Biochemist: How does a nanobody grip a surface that mixes exposed strand backbone with a helix carrying both acidic and basic side chains? The target is the ribosome-associated translation inhibitor RaiA from Christiangramia.

Target sequence: MLAQIQFVKIPTSEALTTYTQNKLKKLTDRFEMINSIDVYFKLENDPGGTGKICEIECSIPGTKVFAATSQHYYEHAVKIALAEIEKQLKKRKAVMMAH

Starting nanobody: QVQLVESGGGSVQAGGSLRLSCAASGQISRIMMFGWFRQAPGKEREGVAALPRLSGSTYYADSVKGRFTVSLDNAKNTVYLQMNSLKPEDTALYYCAAGEISNSDPLDPDYYDYWGQGTQVTVSA

Here is the predicted structure of the unmutated complex.
Amino acid sequence: MLAQIQFVKIPTSEALTTYTQNKLKKLTDRFEMINSIDVYFKLENDPGGTGKICEIECSIPGTKVFAATSQHYYEHAVKIALAEIEKQLKKRKAVMMAH
Amino acid sequence: QVQLVESGGGSVQAGGSLRLSCAASGQISRIMMFGWFRQAPGKEREGVAALPRLSGSTYYADSVKGRFTVSLDNAKNTVYLQMNSLKPEDTALYYCAAGEISNSDPLDPDYYDYWGQGTQVTVSA
């Protein structure tokens, strides 16, 4: 499994990288069909306090699944985006196994 | 909270054009995806076009590809749907929608959290 984490025009964070890597490992342990995962952290200026963006692209055989969200904290954005990725992966796995 | 207000609907003859607008206000940073949906009488609501608020690809239902164009004016937080070469089967109530999560199925209405009240488009033969 190949995972990349990028900080787009923002400073890197070892703590956020480690947090995210641990969550990605749990996902890949459950879904063997994952070929690669790309995670992008972005920031948008927002007086309301959101703007911590996590985008996740997950490659599986024949297609990719994608999720992105903007939250008050990057860790929260990771949780939400991964929950959506997991929902999409469960749907695809069920289709692949329906016979 | 996010509010969506559509405008630009009306009646037009087949082959004509209309441009729909959707003004978004409130907590715009919560929005990751905009979509246009439509519902004809006796039919289920269907996705027409969608685009991400920040950056990325636009999406179109097969029935409107090449005829409809979705776009966003970020300065005005206004989404547009340019509808060309209109057909009677395009007659429907058109809704603007916004979602807090962008994903791989952007024409599925279940992924949208905020909805406008709709604007009627009627295309006569």

Structural biologist: It has to satisfy backbone hydrogen bonding and nearby charges together. All structures and binding effects here are computed, not measured. Numbering runs sequentially along each chain, not by an antibody scheme.

Initially, the binder's CDR3 pairs with target strand residues Phe66 and Ala68 and reaches Ile80, Glu84 and Gln88 on the helix. Its CDR1 meets target Asp46 and Thr50, and CDR2 meets target Glu44.

Biochemist: What happens with S102Y, N103S, S104L and Y111S in CDR3?

Structural biologist: That variant is predicted to bind far worse, with no reliable pose. Binder residues 102 and 104 originally pair with the target strand, while 103 and 111 hydrogen-bond to target Glu84. Disturbing both patches may be too much.

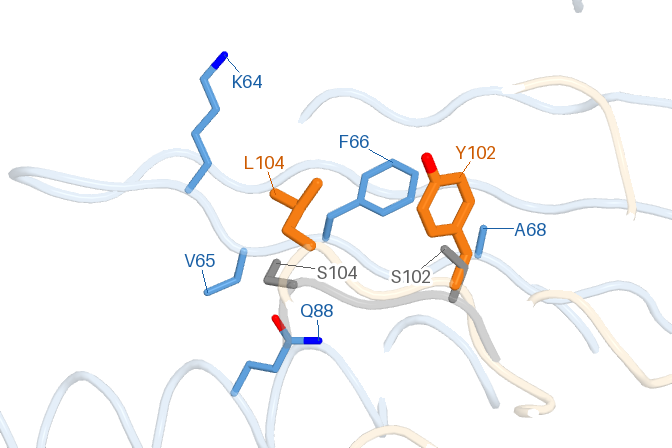
S104L and S102Y near target Phe66, Ala68 and Gln88, with old side chains gray, new ones orange and target residues blue. The close-ups each come from a single predicted structure, whose polar contacts are dashed; only those that persist from model to model count as bonds in the text.

Biochemist: And R30P with I101V?

Structural biologist: It underperforms badly in silico and finds no convincing placement. Binder Arg30 only grazes target Thr50, while Ile101 rests against target Ile80 and Glu84. Proline might distort CDR1, but I cannot separate the swaps.

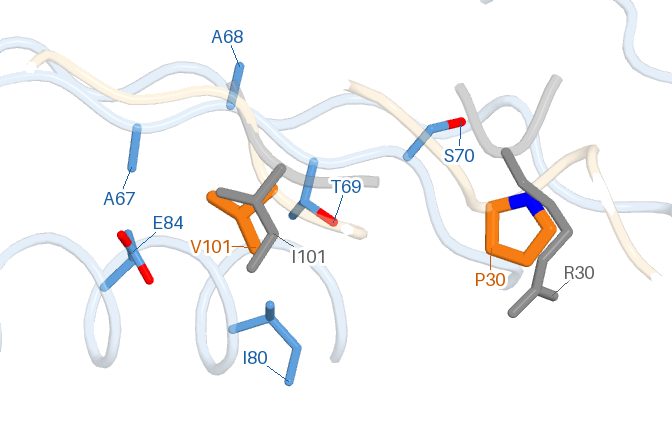
I101V and R30P, with target Ala68, Ile80 and Glu84.

Biochemist: What about S29P and S104G?

Structural biologist: Far inferior by the score, with an uncertain pose. Both swaps remove a binder hydroxyl: Ser29 hydrogen-bonds to target Asp46 and Thr50, and Ser104 to target Phe66 and Gln88. Either could matter.

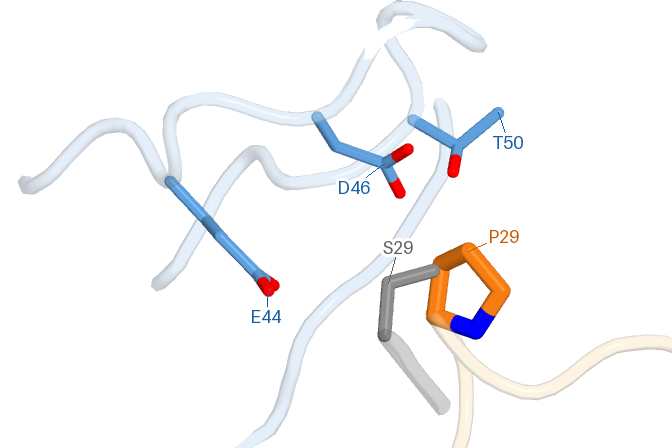
S29P beside target Asp46 and Thr50.

Biochemist: How do N103P and S104P fare?

Structural biologist: Predicted binding is much worse, and no dependable pose emerges. Proline lacks the backbone NH used in strand pairing, and these rings also replace the binder's polar groups facing target Glu84 and Gln88.

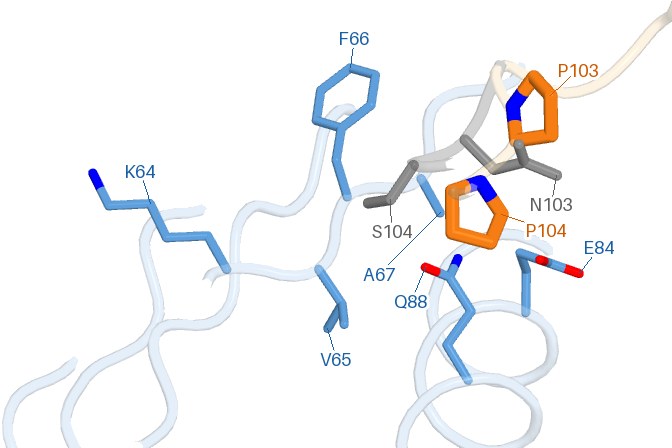
S104P and N103P laid onto the earlier design's pose, near target Phe66, Glu84 and Gln88.

Biochemist: Take R30Q, L54P, S102F and Y111F.

Structural biologist: The combination underperforms in silico. Binder Gln30 gains packing against target Thr50, Phe102 against target Phe66, and Phe111 along the helix. However, Phe111 cannot hydrogen-bond to target Glu84, Pro54 loses a faint contact, and binder Arg53 loses its salt bridge to target Glu44. Extra packing apparently fails to compensate.

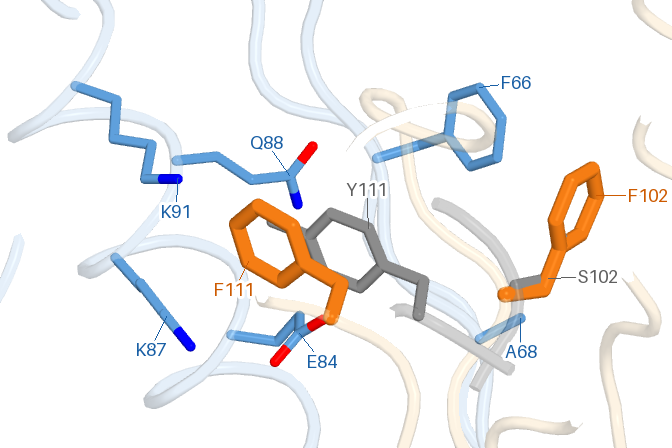
Y111F and S102F with target Phe66, Glu84 and Lys87.

Biochemist: What do N103T and Y111R do?

Structural biologist: They outperform the start in silico, making this variant the incumbent. Binder Thr103 keeps the hydrogen bond to target Glu84 and adds one to target Gln88. Arg111 replaces tyrosine's hydrogen bond to Glu84 with a salt bridge, despite the like charge of target Lys87 nearby. Both plausibly help.

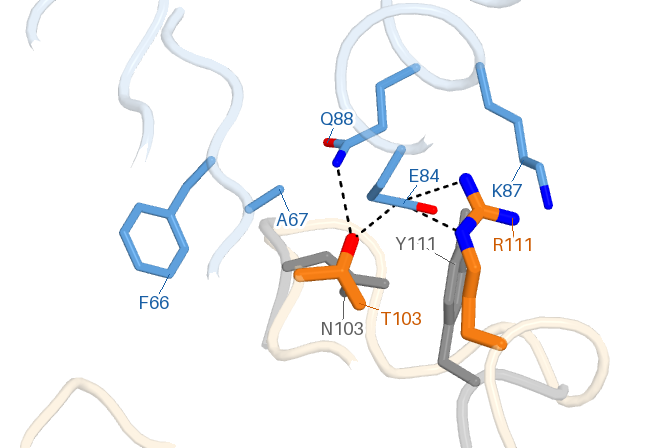
Y111R and N103T with target Glu84, Lys87 and Gln88.

Biochemist: From there, I101V and R111S?

Structural biologist: Much inferior to the incumbent by the score. Binder Val101 no longer reaches target Ile80, and Ser111 trades the salt bridge with target Glu84 for a hydrogen bond to target Lys87, probably a poor exchange.

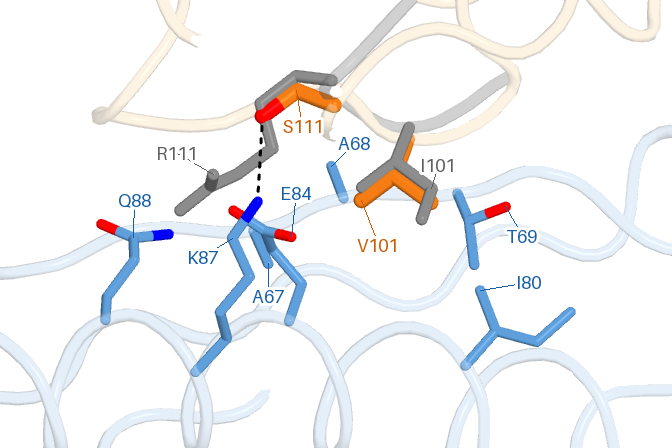
I101V and R111S with target Ile80, Glu84 and Lys87.

Biochemist: Consider E100D with T103V.

Structural biologist: This pair is predicted to bind far worse. Binder Asp100 retains the backbone hydrogen bond to target Thr69. Val103 has threonine's shape without its hydroxyl, so the bonds to target Glu84 and Gln88 vanish, and neighbouring helix packing loosens. I suspect the hydroxyl.

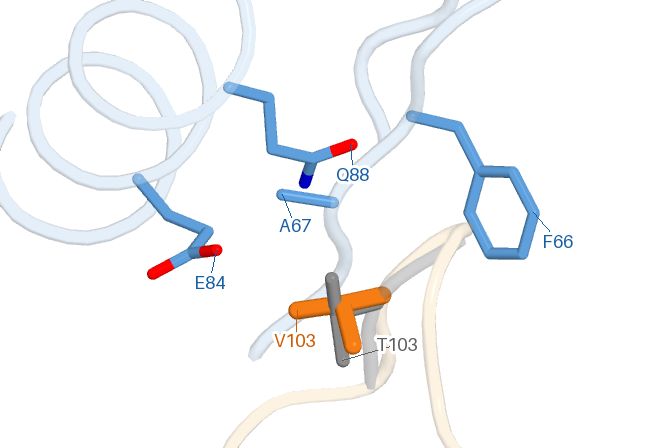
T103V beside target Glu84 and Gln88.

Biochemist: How about S102A and D105E?

Structural biologist: Superior by the score, so both carry forward. Binder Ala102 preserves backbone pairing with target Ala68 and now nestles against it, a good fit for a methyl group. Glu105, like the aspartate, touches target Gln88 and forms a salt bridge with target Lys91. Neither swap can claim sole credit.

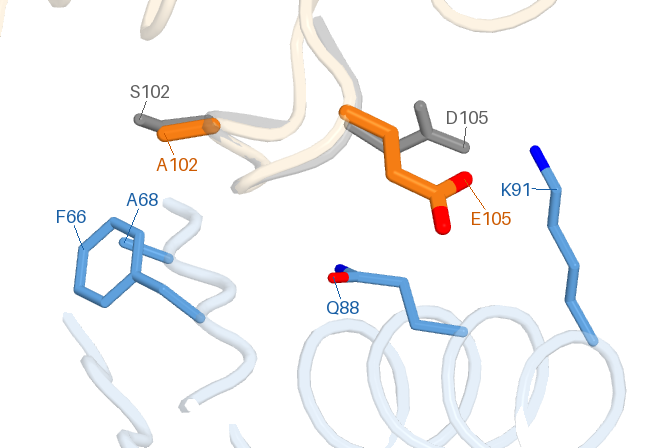
S102A and D105E with target Ala68, Gln88 and Lys91.

Biochemist: And E100K plus P106T?

Structural biologist: They roughly tie in silico, and the incumbent stays. Binder position 100 holds target Thr69 through its backbone, which may explain why charge reversal is tolerated. Thr106 now brushes target Phe66, and CDR2 gains packing against target Phe66 and Ile53, without net benefit.

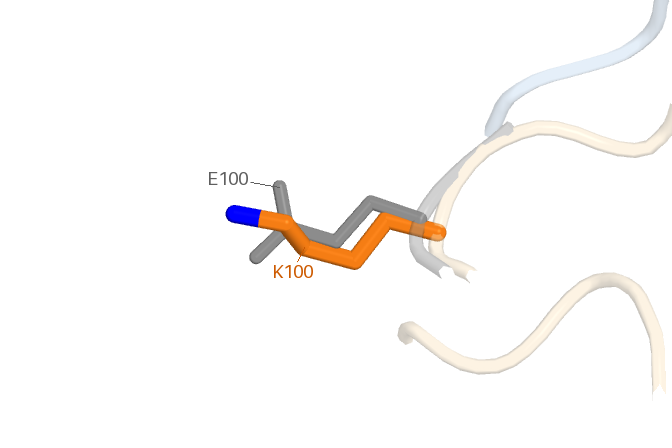
E100K, with no target residue close enough to draw.

Biochemist: What of E100R with R111E?

Structural biologist: That variant underperforms heavily in silico. Binder Arg100 keeps the backbone bond. Glu111 gains a salt bridge to target Lys87 but now brings negative charge up to target Glu84, suggesting that Glu84 is the more valuable partner.

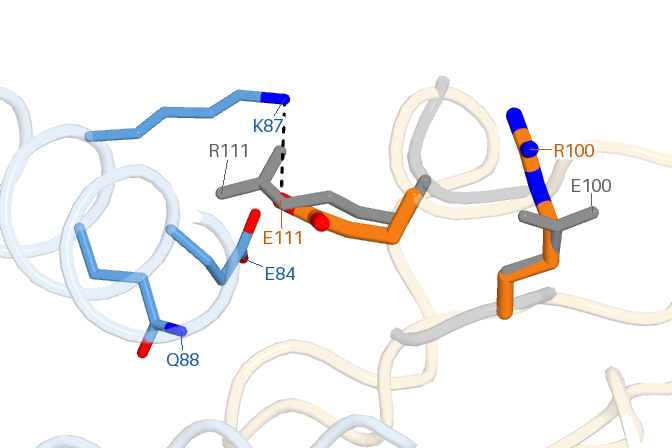
R111E and E100R with target Glu84 and Lys87.

Biochemist: Now S57K, G99A, I101V and P106T?

Structural biologist: The result is predicted to bind better and becomes the incumbent. Binder positions 57 and 99 make no lasting target contact before or after. Val101 gives up target Ile80, Ser29 lets go of target Thr50, and Thr106 skims target Phe66. Binder Pro52 and Tyr59 settle against Phe66, and Leu54 against target Ile53. That packing also appeared in the tied variant, so contacts alone do not explain the gain.

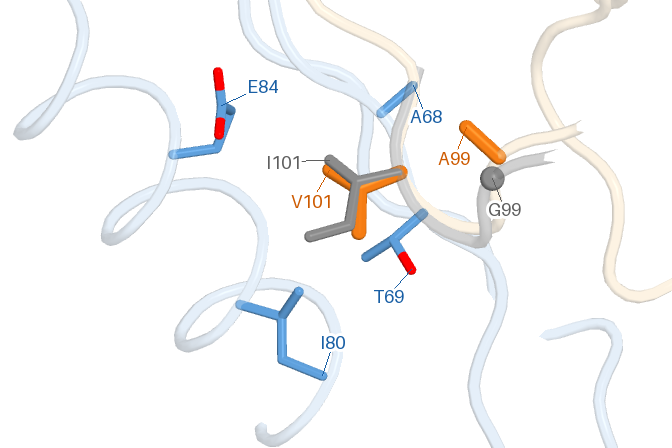
I101V and G99A with target Ala68, Ile80 and Glu84.

Biochemist: What comes of S29D and L54P?

Structural biologist: By the score, they are inferior. Binder Asp29 replaces a hydrogen bond to target Asp46 with likely repulsion. Pro54 shifts from target Ile53 to Glu55 and Ala68, and the binder's backbone bond to target Thr69 disappears.

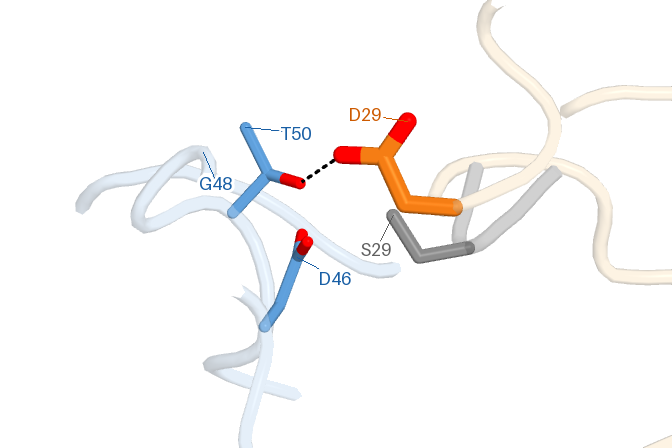
S29D near target Asp46 and Thr50.

Biochemist: Suppose we make L54K and T103W?

Structural biologist: Predicted binding becomes far worse. Binder Lys54 has only glancing contact where leucine packed against target Ile53. Trp103 still touches target Glu84 but hydrogen-bonds to neither it nor Gln88, and its bulk may be why binder Glu105 and Arg111 lose helix packing.

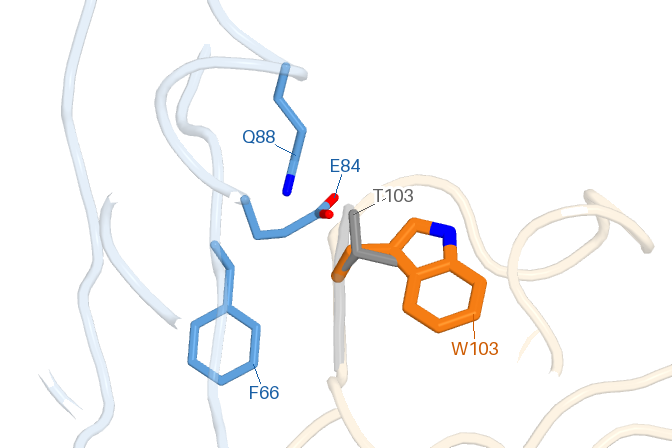
T103W with target Phe66, Glu84 and Gln88.

Biochemist: And E100G with S104D?

Structural biologist: The variant underperforms by a wide margin in silico. Binder Gly100 still bonds to target Thr69. Asp104 merely touches target Phe66, losing serine's hydrogen bonds to that backbone and to target Gln88, while CDR2 leaves Phe66. A carboxylate cannot donate as a hydroxyl does, which may be the trouble.

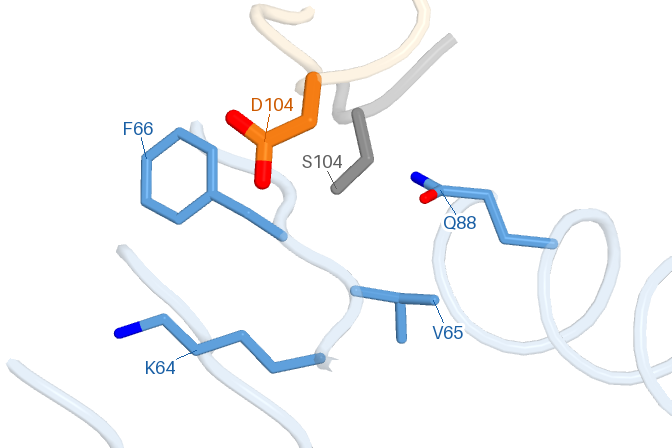
S104D with target Val65, Phe66 and Gln88.

Biochemist: How do S29K, A102R, S104T and R111Y compare?

Structural biologist: They are far inferior by the score. Binder Lys29 loses the hydrogen bond to target Asp46, and Tyr111 the salt bridge to target Glu84. Arg102 and Thr104 maintain strand pairing, but Thr104 loses serine's packing, and CDR2 packing goes too. New salt bridges to target Lys91 and Arg92 do not rescue it.

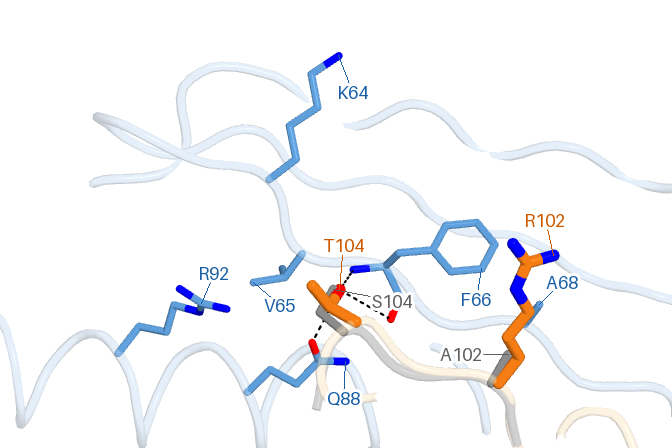
S104T and A102R with target Phe66, Ala68 and Gln88.

Biochemist: What about S29V, Y59F, S104R and R111A?

Structural biologist: These are predicted to bind much worse. Binder Val29, Phe59 and Ala111 lose hold of target Asp46, Phe66 and Glu84, respectively. Arg104 reaches target Glu57 but abandons strand pairing, and binder Thr103 loses its hydrogen bonds. Blame could lie in several places.

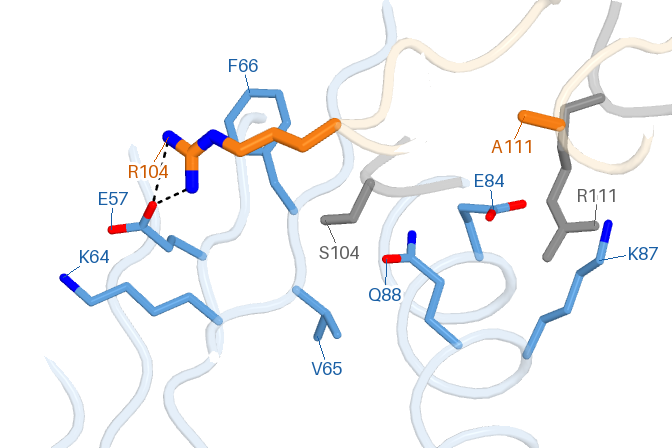
S104R and R111A with target Glu57, Phe66 and Glu84.

Biochemist: And R53F with R111V?

Structural biologist: In silico, that pair underperforms severely. The binder's arginines form salt bridges with target Glu44 and Glu84, respectively, and neither hydrophobic replacement keeps a stable contact. Both acids are deprived of those partners.

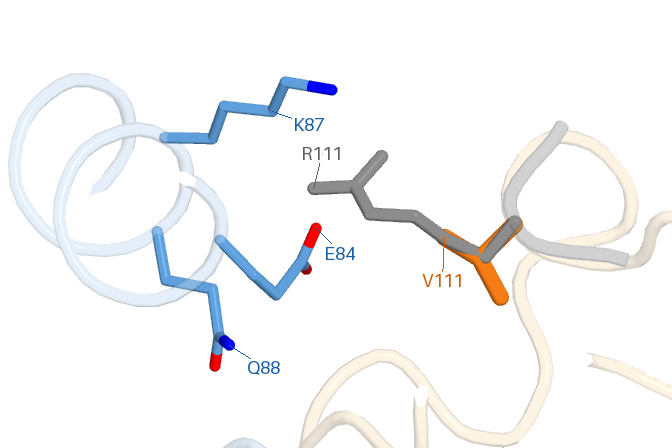
R111V with target Glu84, Lys87 and Gln88.

Biochemist: What happens with K57G, V101I, T103N and R111Y?

Structural biologist: The variant is far inferior by the score. Binder Gly57 stays clear of the target, and Ile101 regains target Ile80. But Asn103 drops the hydrogen bond to target Gln88, and Tyr111 scarcely meets target Glu84. Restored packing seems not to offset weaker polar contacts.

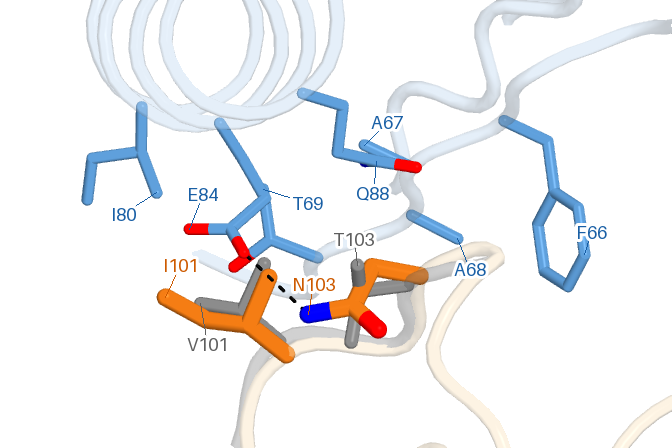
T103N and V101I with target Ile80, Glu84 and Gln88.

Biochemist: Which design is best overall?

Structural biologist: The incumbent carrying S57K, G99A, I101V, S102A, N103T, D105E, P106T and Y111R. It is predicted to bind far better than the start, with a confidently modelled interface.

Final nanobody: QVQLVESGGGSVQAGGSLRLSCAASGQISRIMMFGWFRQAPGKEREGVAALPRLSGKTYYADSVKGRFTVSLDNAKNTVYLQMNSLKPEDTALYYCAAAEVATSETLDPDRYDYWGQGTQVTVSA

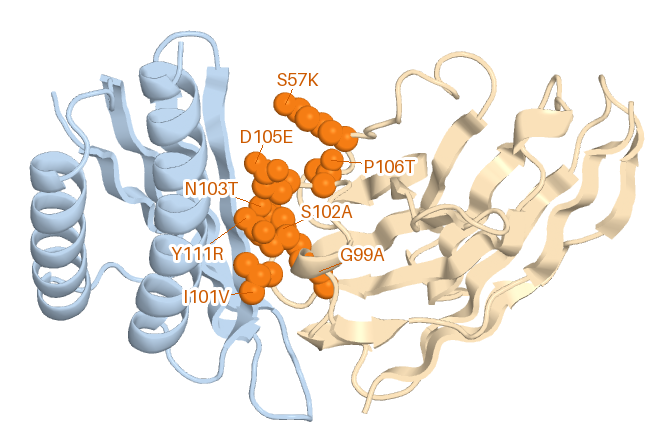
The final complex, with the target pale blue, the binder pale orange and side chains differing from the start as orange spheres.

Biochemist: So what does this target want?

Structural biologist: Every variant combines swaps, so individual preferences are inferences. The predictions favor a CDR3 that pairs with the strand while bonding to the helix. That means small residues at binder 102 and 104: alanine against target Ala68, and serine for target Phe66 and Gln88. Binder 103 suits threonine, bridging target Glu84 and Gln88, while 111 suits arginine for Glu84, and 105 an acid for target Lys91.

Around that core, they favor binder Ser29 for target Asp46, Arg53 for target Glu44, and Pro52, Leu54 and Tyr59 against target Phe66 and Ile53. Binder 100 contributes mainly backbone, and valine suffices at 101. They disfavor proline in the strand-pairing segment, bulk or lost hydroxyls at binder 103 and 104, acids facing target Asp46 or Glu84, and extra packing bought at the cost of these polar bonds.